# Fitting a minibinder to a MerR family regulator

How can a small protein cover an oily patch while accommodating the charges around it? That is the problem posed by this site on a MerR family transcriptional regulator from Nitrospirota, where leucines, isoleucines and a valine lie among acidic and basic side chains.

Target sequence: MNDDSKPSLEQVTAEIITFGRIRREEVCTRLGIGEDMLEVCLQWEIIQPPEPDPQGMMLFPEDALDRLSRGLRLHRDLGINWPGVSVALELLDRIEELEQQIHNLSNQ

Starting 90-residue binder: MELEKKLKELEKLEKKFKKLLEKAPDGDDIIKLIFNEKDLKEAKKLYDKKMGGKDVSGEDFAKSFFDEEKQEILIEIFRVRREIKELENQ

Backbone model:
Amino acid sequence: MNDDSKPSLEQVTAEIITFGRIRREEVCTRLGIGEDMLEVCLQWEIIQPPEPDPQGMMLFPEDALDRLSRGLRLHRDLGINWPGVSVALELLDRIEELEQQIHNLSNQ
Amino acid sequence: MELEKKLKELEKLEKKFKKLLEKAPDGDDIIKLIFNEKDLKEAKKLYDKKMGGKDVSGEDFAKSFFDEEKQEILIEIFRVRREIKELENQ
């Protein structure tokens, strides 16, 4: 009765590590982009490549879709070149973090 | 007279530029970056790093953010701002 209803510790650990992670192919599918475009985004650090798991699979965090989507809009809709998109996203992240810190302090 | 005329010209150019950015969902955030001198200086430092450490001119850096249509408007904004500063120093 204990055989197939209880995953091993290794299986539970692997499920925790991969939970909420997205395969590269799924990132491309959900954003409607090709692998070449994802490589450009990695090259310009629009998104950081995740550390590969032991099997060598590249798994992205769930918030990678939002960041990639934002970078694609900056490039496509505003005409910003890829180095500029990379810089803009990095600075917007810093500004949003600081604004959140200020908001939290004002509510104390 | 001449100063007021240049100030009106600047206002029209900046409105035109902002209108192009507001069409995109993230345009307001980019407006904040471009019209804040501190953020623009930090952006330039990061851009130089990504370009292999080259010291890109401030105007060339600002133009890297945009396509040709927006670049042309931004160049005119910089020109008019210089002319306004020259008139204010008379």
């Amino acid at each position: 009765m204990n055989d197939d209803s209880k995953p091993s510790l290794e299986q539970v650990t692997a499920e925790i590590i991969t939970f909420g992670r997205i395969r590269r192919e799924e990132v491309c599918t959900r954003l409607g982009i090709g692998e070449d475009m994802l490589e450009v985004c990695l090259q310009w650090e629009i998104i950081q490549p995740p550390e590969p798991d032991p099997q060598g699979m590249m798994l992205f965090p769930e918030d990678a879709l939002d960041r990639l989507s934002r970078g694609l809009r900056l490039h496509r809709d505003l005409g910003i070149n890829w180095p500029g998109v990379s810089v803009a996203l990095e600075l917007l992240d810093r500004i949003e973090e600081l604004e959140q810190q200020i908001h939290n302090l004002s509510n104390q | 007279m001449e100063l007021e005329k240049k100030l009106k010209e600047l206002e029209k150019l900046e409105k035109k530029f902002k209108k192009l950015l507001e069409k995109a969902p993230d345009g307001d955030d980019i407006i904040k970056l471009i019209f804040n001198e501190k953020d623009l200086k930090e952006a330039k430092k990061l851009y130089d790093k990504k370009m292999g450490g080259k010291d890109v001119s401030g105007e060339d850096f600002a133009k890297s953010f945009f396509d040709e249509e927006k670049q042309e408007i931004l160049i005119e904004i910089f020109r008019v701002r210089r002319e306004i500063k020259e008139l204010e120093n008379q």

At the start, binder L21 and I30 rest against target L78, while binder L33 covers target A88, L91 and L92. The binder's third helix runs past target P83 and V87, and binder residues 64 to 67 follow the target loop from G79 to N81. All structures and binding effects described here come from computation, with no laboratory measurement behind them.

Each candidate is built from the running best, initially the starting design, and replaces it only if computed binding goes up.

## L21A+D26R+Y47V

What happens when two large side chains shrink and a charge is reversed? Computed binding goes down, and the candidate cannot be placed reliably on the target.

In the starting design, L21 in helix 1 touches target L78, D26 in helix 2 pairs with target R70 and R73, and Y47 in helix 3 covers target P83, G84 and V87. Lost packing and repulsion between arginines are both plausible, but their effects cannot be separated.

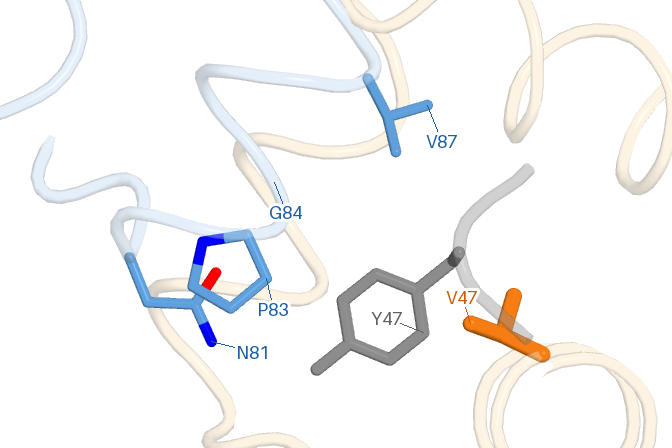
Y47V is overlaid on the earlier pose near target N81, P83, G84 and V87, with the old side chain gray, the new one orange and target residues blue. Each close-up shows one of several predicted models, with close polar atoms joined by dashes; a bond that most other predictions lack is treated as absent in the text.

## D39N+D48A

Does removing two acids from helix 3 matter? Computed binding goes up sharply, making this the running best.

Position 39 only grazes target L91 and I95 with either residue, and position 48 has no lasting contact. Elsewhere, binder F65 gains packing against target V87, while binder D26 loses its salt bridge to target R70 and binder K70 its packing against target L78. These shifts do not explain so large a gain, though less negative charge may suit a target that is acidic overall.

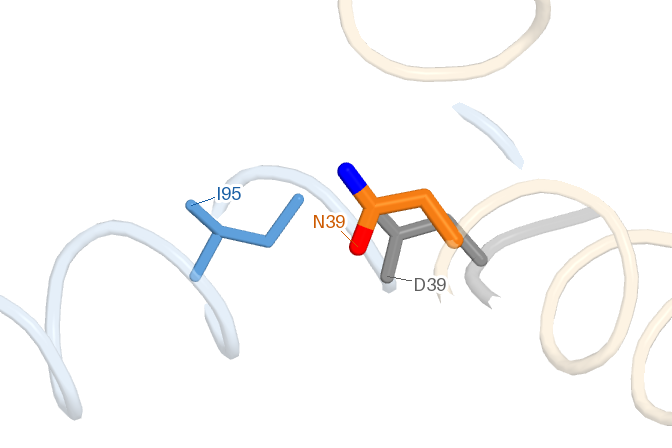
D39N is shown beside target I95.

## L33A

Can alanine stand in for this helix 2 leucine? No: computed binding goes down. Leucine spans target A88, L91 and L92, whereas alanine reaches only L92, probably leaving the oily patch poorly covered. Other contacts shift too, with binder F65 slipping off target V87.

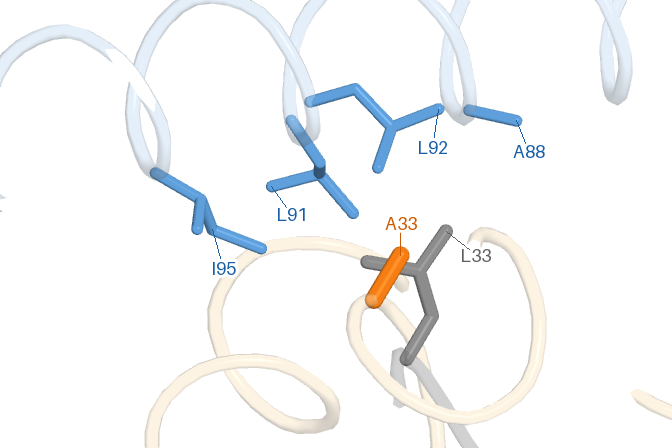
L33A is shown with target A88, L91, L92 and I95.

## L21Q

What does a polar amide do at this position in helix 1? It sends computed binding far down, leaving no dependable model of the complex. L21 only brushes target L78 in the running best, so direct contact hardly accounts for the loss. The leucine may also support the binder's own fold.

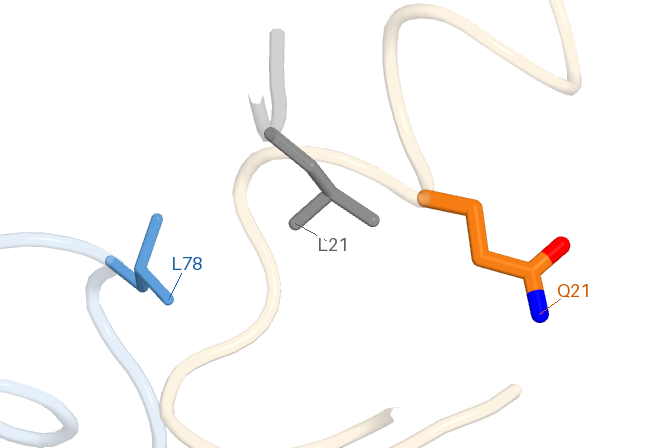
L21Q is overlaid on the earlier pose beside target L78.

## Y47W

How does a larger aromatic ring fare in helix 3? Computed binding goes down. Tyrosine lies against target P83 and V87, and tryptophan adds target N81 and G84, so the contacts leave the decline unexplained. Touching more residues need not mean fitting them better.

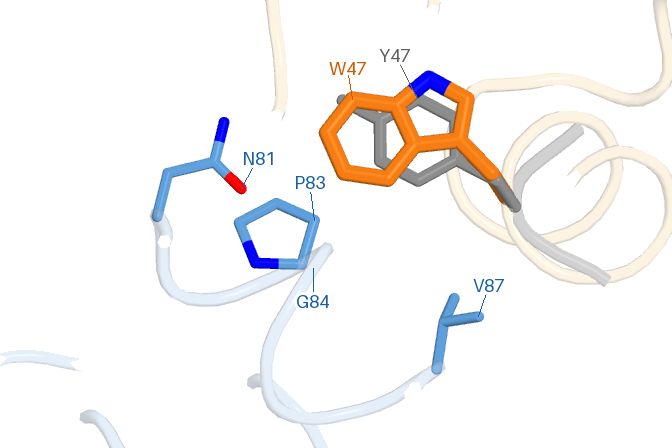
Y47W is shown with target N81, P83, G84 and V87.

## I30V+L33A+S64A

What follows from trimming two side chains in helix 2 and one in helix 4? Computed binding goes down steeply.

Binder position 30 trades target L74 and I80 for L78, and position 33 again keeps only target L92. Position 64 still hydrogen-bonds through its backbone to target N81. Thinner hydrophobic packing is the likely cause, consistent with L33A alone, although the share of each substitution is unknown.

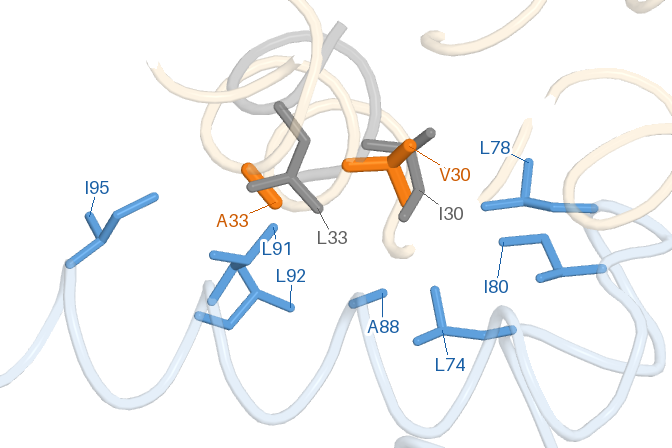
L33A and I30V are shown among target L74, L78, I80, A88, L91, L92 and I95.

## D67P

What is the effect of proline in the loop before helix 5? Computed binding goes up, and D67P joins the running best.

D67 makes a backbone hydrogen bond with target G79. Proline, which has no backbone NH, nestles against that glycine instead. Its ring may hold the loop in a suitable shape, and removing another negative charge could also help.

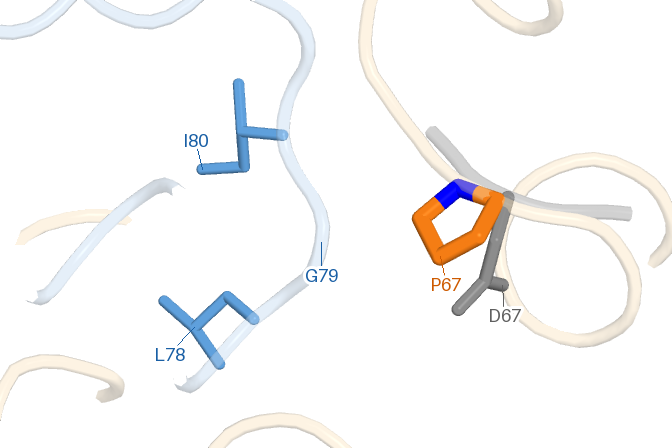
D67P is shown with target L78, G79 and I80.

## A24S+L46K+V56I

How do two modest loop substitutions combine with a lysine in helix 3? Together they move computed binding up, and all three are carried forward.

Binder S24 keeps alanine's contact with target L78 and adds target D77, a suitable neighbor for a hydroxyl. Binder K46 gives up leucine's packing against target E90 but still lies along V87 and L91, as lysine's long hydrocarbon stem allows. Position 56 has no stable contact before or after. No single substitution can be credited.

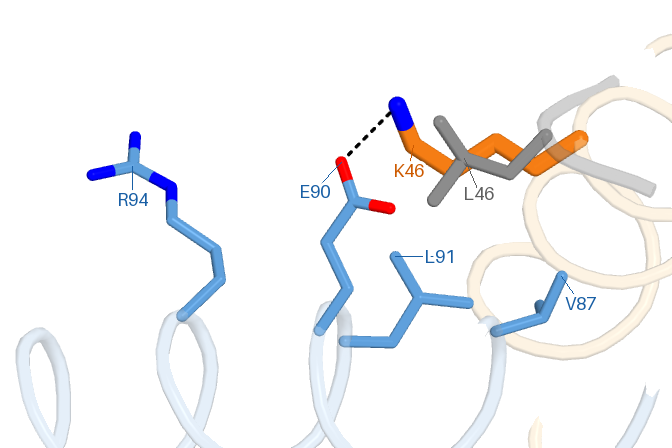
L46K is shown with target V87, E90, L91 and R94.

## L21F

Does an aromatic ring at position 21 make a difference? Computed binding is about the same, so leucine stays. Both side chains press against target L78. Set beside the glutamine result, this suggests that hydrophobic character matters more here than exact shape.

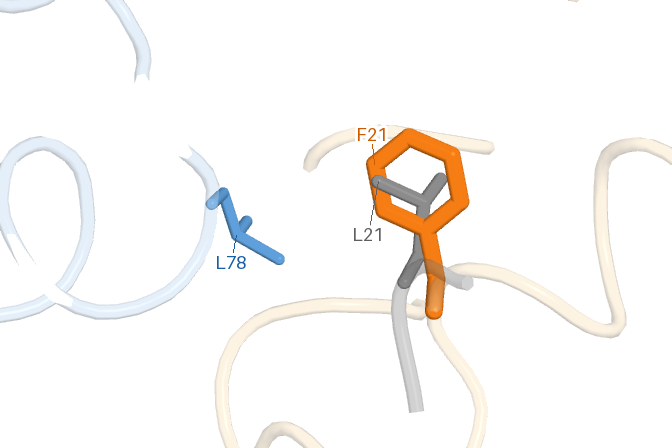
L21F is shown beside target L78.

## L21Q+K50P+F66L

What if glutamine at 21 comes with a proline in helix 3 and a smaller loop residue? Computed binding goes far down, and no trustworthy pose emerges.

In the running best, L21 meets target L78 and F66 meets target I80, while K50 forms a salt bridge with target E45 and a hydrogen bond with target S86. Proline's side chain can make neither bond and tends to disrupt helices. However, L21Q was very damaging alone, so the cost of the other two is uncertain.

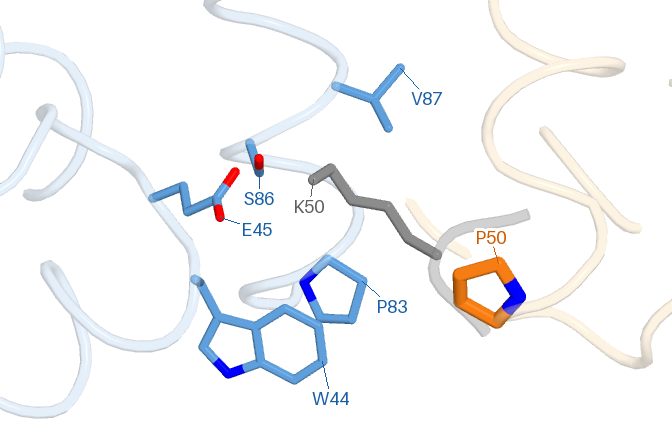
K50P is shown with target W44, E45, P83, S86 and V87.

## L33S

How does a small polar residue behave at position 33? The result is a large step down in computed binding. Of target A88, L91 and L92, serine retains only L91, and binder D26 and D29 lose their salt bridges to target R73 and R70, respectively. Like alanine, serine is probably too short, and its hydroxyl is a poor match for oily surroundings.

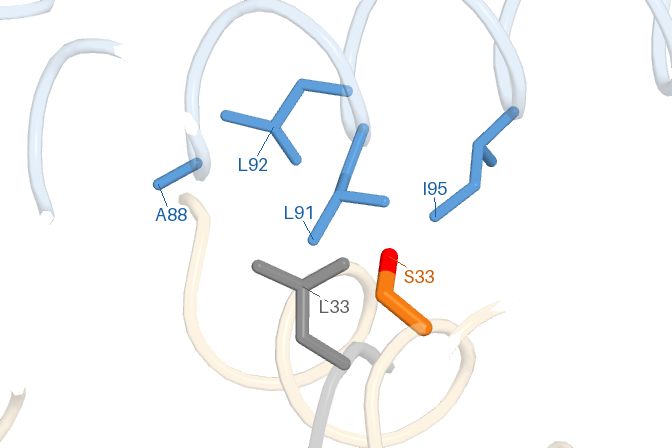
L33S is shown with target A88, L91, L92 and I95.

## K50S+M51E

What comes of putting serine and glutamate side by side in helix 3? Computed binding goes down.

Binder K50's bonds to target E45 and S86 disappear, as does binder M51's packing against target P83. Both new residues merely skim that proline. Serine seems to lack the reach, and glutamate brings charge to a nonpolar contact, so either could be responsible.

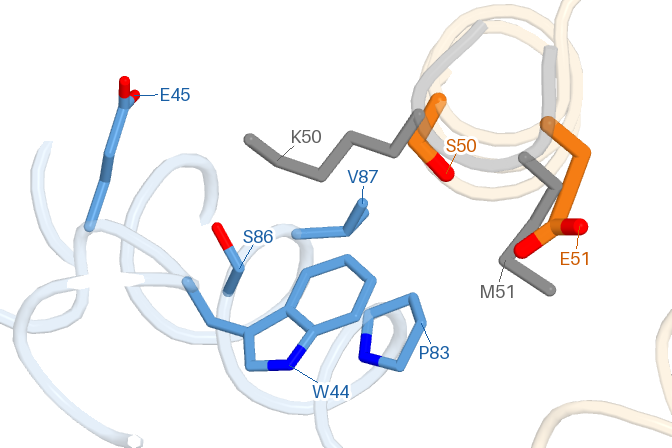
K50S and M51E are shown with target W44, E45, P83, S86 and V87.

## P25R+Y47M

Where do a loop arginine and a helix 3 methionine leave the design? Computed binding holds roughly level, and neither is kept.

Binder R25 touches target R73 as proline does, but puts like charges close together. Binder M47 keeps target P83 and V87 while losing tyrosine's contacts with target G84 and N81, including a hydrogen bond to the latter. A flexible hydrophobic chain may suffice at 47, unless the two effects cancel.

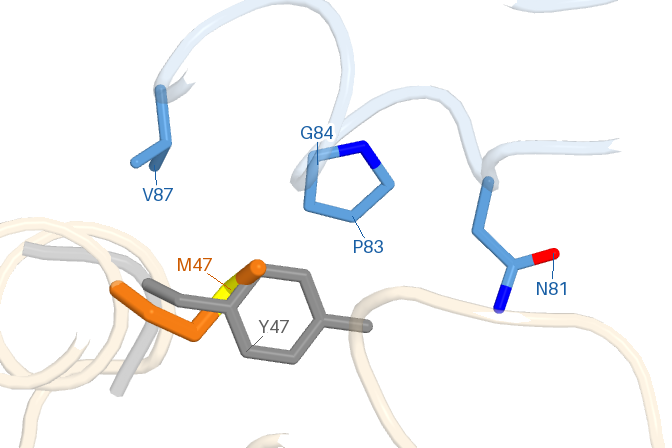
Y47M is shown with target N81, P83, G84 and V87.

## Q71A

What does shortening a glutamine in helix 5 do? Computed binding goes up, and this candidate becomes the running best. Neither residue holds a contact with the target, though binder K50 now also leans on target W44. The benefit is presumably indirect, perhaps reflecting alanine's preference for helices.

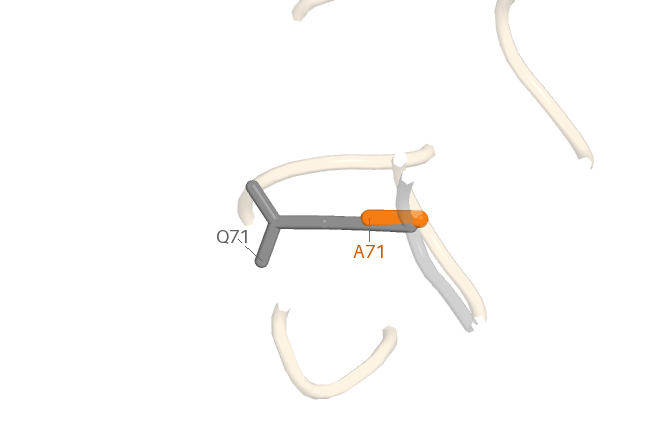
Q71A is shown with no target residue close enough to draw.

## M1S+D55P+I73V

Do substitutions at the N-terminus, in a loop and in helix 5 shift the result? Computed binding is essentially unchanged, and the running best stands. None of these positions engages the target steadily before or after, which fits the neutral outcome.

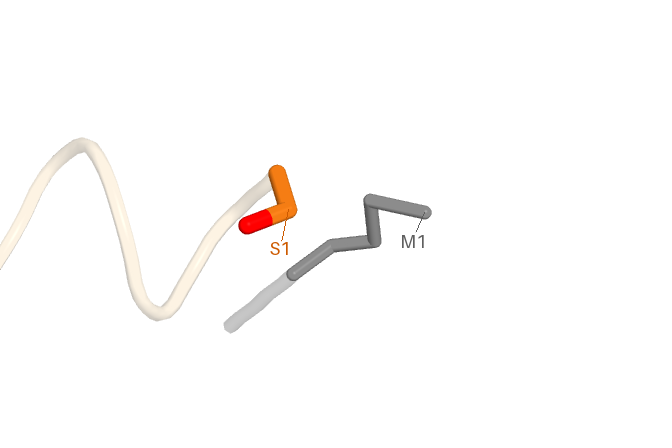
M1S is shown with no target residue close enough to draw.

## N39Y+A48S

How does helix 3 respond to tyrosine at 39 and serine at 48? Computed binding barely moves, so N39 and A48 remain. Tyrosine settles against target I95, which asparagine only grazes, while position 48 stays out of steady contact. The added packing at the edge of the site brings no evident net benefit.

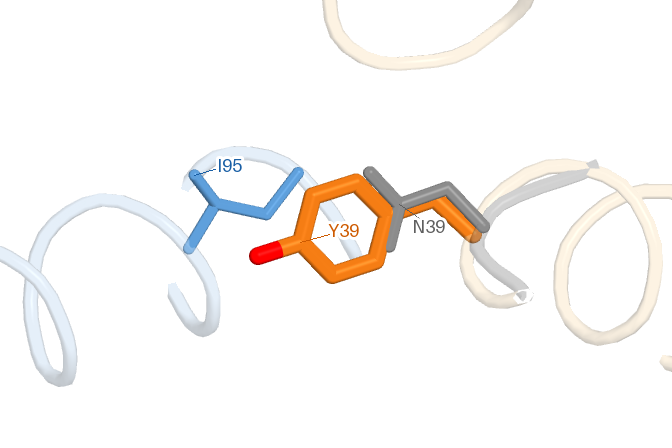
N39Y is shown beside target I95.

## I75V

Does one carbon fewer in helix 5 register? Computed binding stays about where it is, and isoleucine is retained. Neither side chain has a persistent partner on the target, and the binder's fold apparently tolerates the difference.

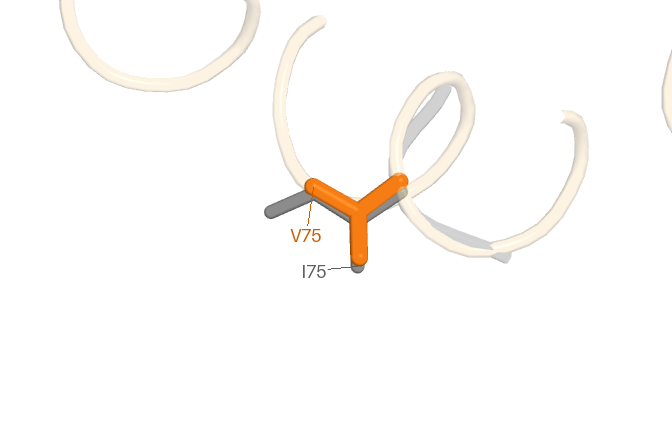
I75V is shown with no target residue close enough to draw.

## L21P+D26N+F66Y

What results from a proline in helix 1, an amide in helix 2 and an extra hydroxyl in a loop? Computed binding goes down heavily, and the binder's placement becomes uncertain.

Proline replaces the leucine that meets target L78 and may distort its helix. Asparagine cannot reproduce D26's salt bridge to target R73, and tyrosine adds polarity to the ring that meets target I80. Any of these could contribute.

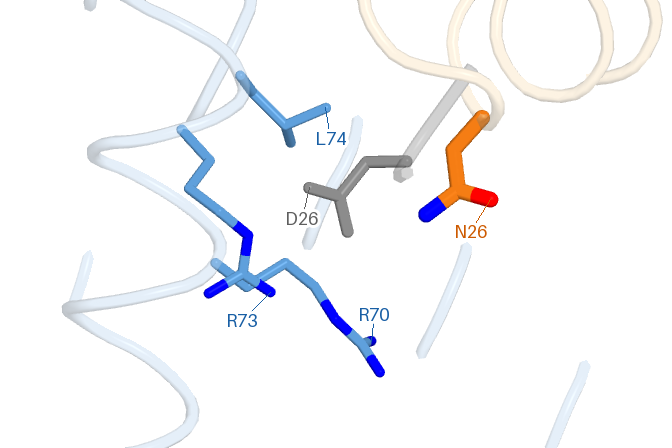
D26N is shown with target R70, R73 and L74.

## I30G

What if position 30 has no side chain at all? Computed binding goes down, so isoleucine stays. It sits against target L74 and I80, whereas glycine makes only glancing contact with target L78. The likely costs are an unfilled hydrophobic space and a more flexible helix 2.

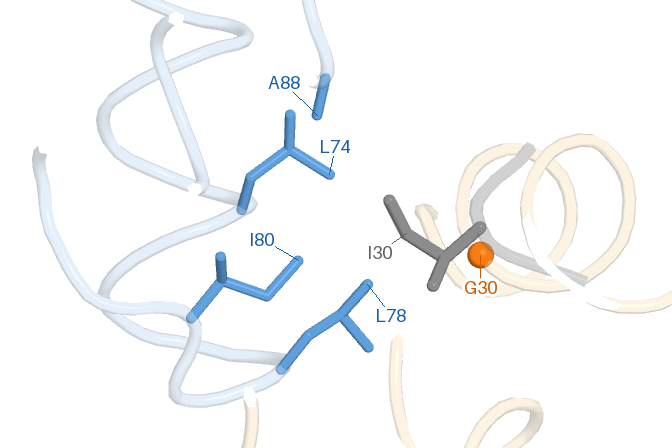
I30G is shown with target L74, L78, I80 and A88.

## A24S+D39N+L46K+D48A+V56I+D67P+Q71A

The overall best design is the Q71A candidate, which carries these seven substitutions. Its computed binding is far above that of the start, and its interface is predicted with confidence.

Final sequence: MELEKKLKELEKLEKKFKKLLEKSPDGDDIIKLIFNEKNLKEAKKKYAKKMGGKDISGEDFAKSFFPEEKAEILIEIFRVRREIKELENQ

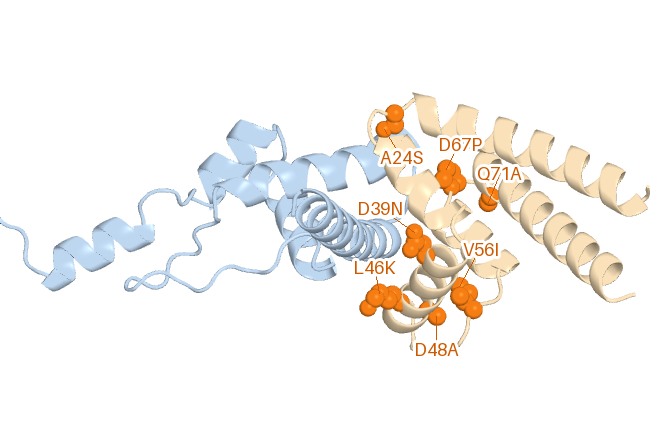
The final complex is shown with the target pale blue, the binder pale orange and the side chains that differ from the start as orange spheres.

## What this target wants from a binder

The predictions favor substantial hydrophobic side chains over the oily center: leucine or phenylalanine at binder position 21 against target L78, isoleucine at 30 against target L74 and I80, and leucine at 33 against target A88 and L91. At 47, tyrosine suits target P83 and V87 better than tryptophan does, and methionine may be tolerated. Binder F65 and F66 cover target I80, though neither is varied alone.

Around the rim, the modelled interface pairs opposite charges: binder D26 with target R73, D29 with target R70, K32 with target E99, K46 with target E90 and K50 with target E45. The lysines at 46 and 50 also pack against target V87, and binder S24 hydrogen-bonds to target D77.

The predictions further favor proline at 67 beside target G79, alanine at 71, and neutral residues at 39 and 48 taken together, so positions with little direct contact deserve attention too. They disfavor glutamine at 21, small side chains at 30 or 33, and the joint loss of K50 and M51. Helical prolines and removal of the charge at 26 also call for caution, although the evidence against them comes only from combined substitutions.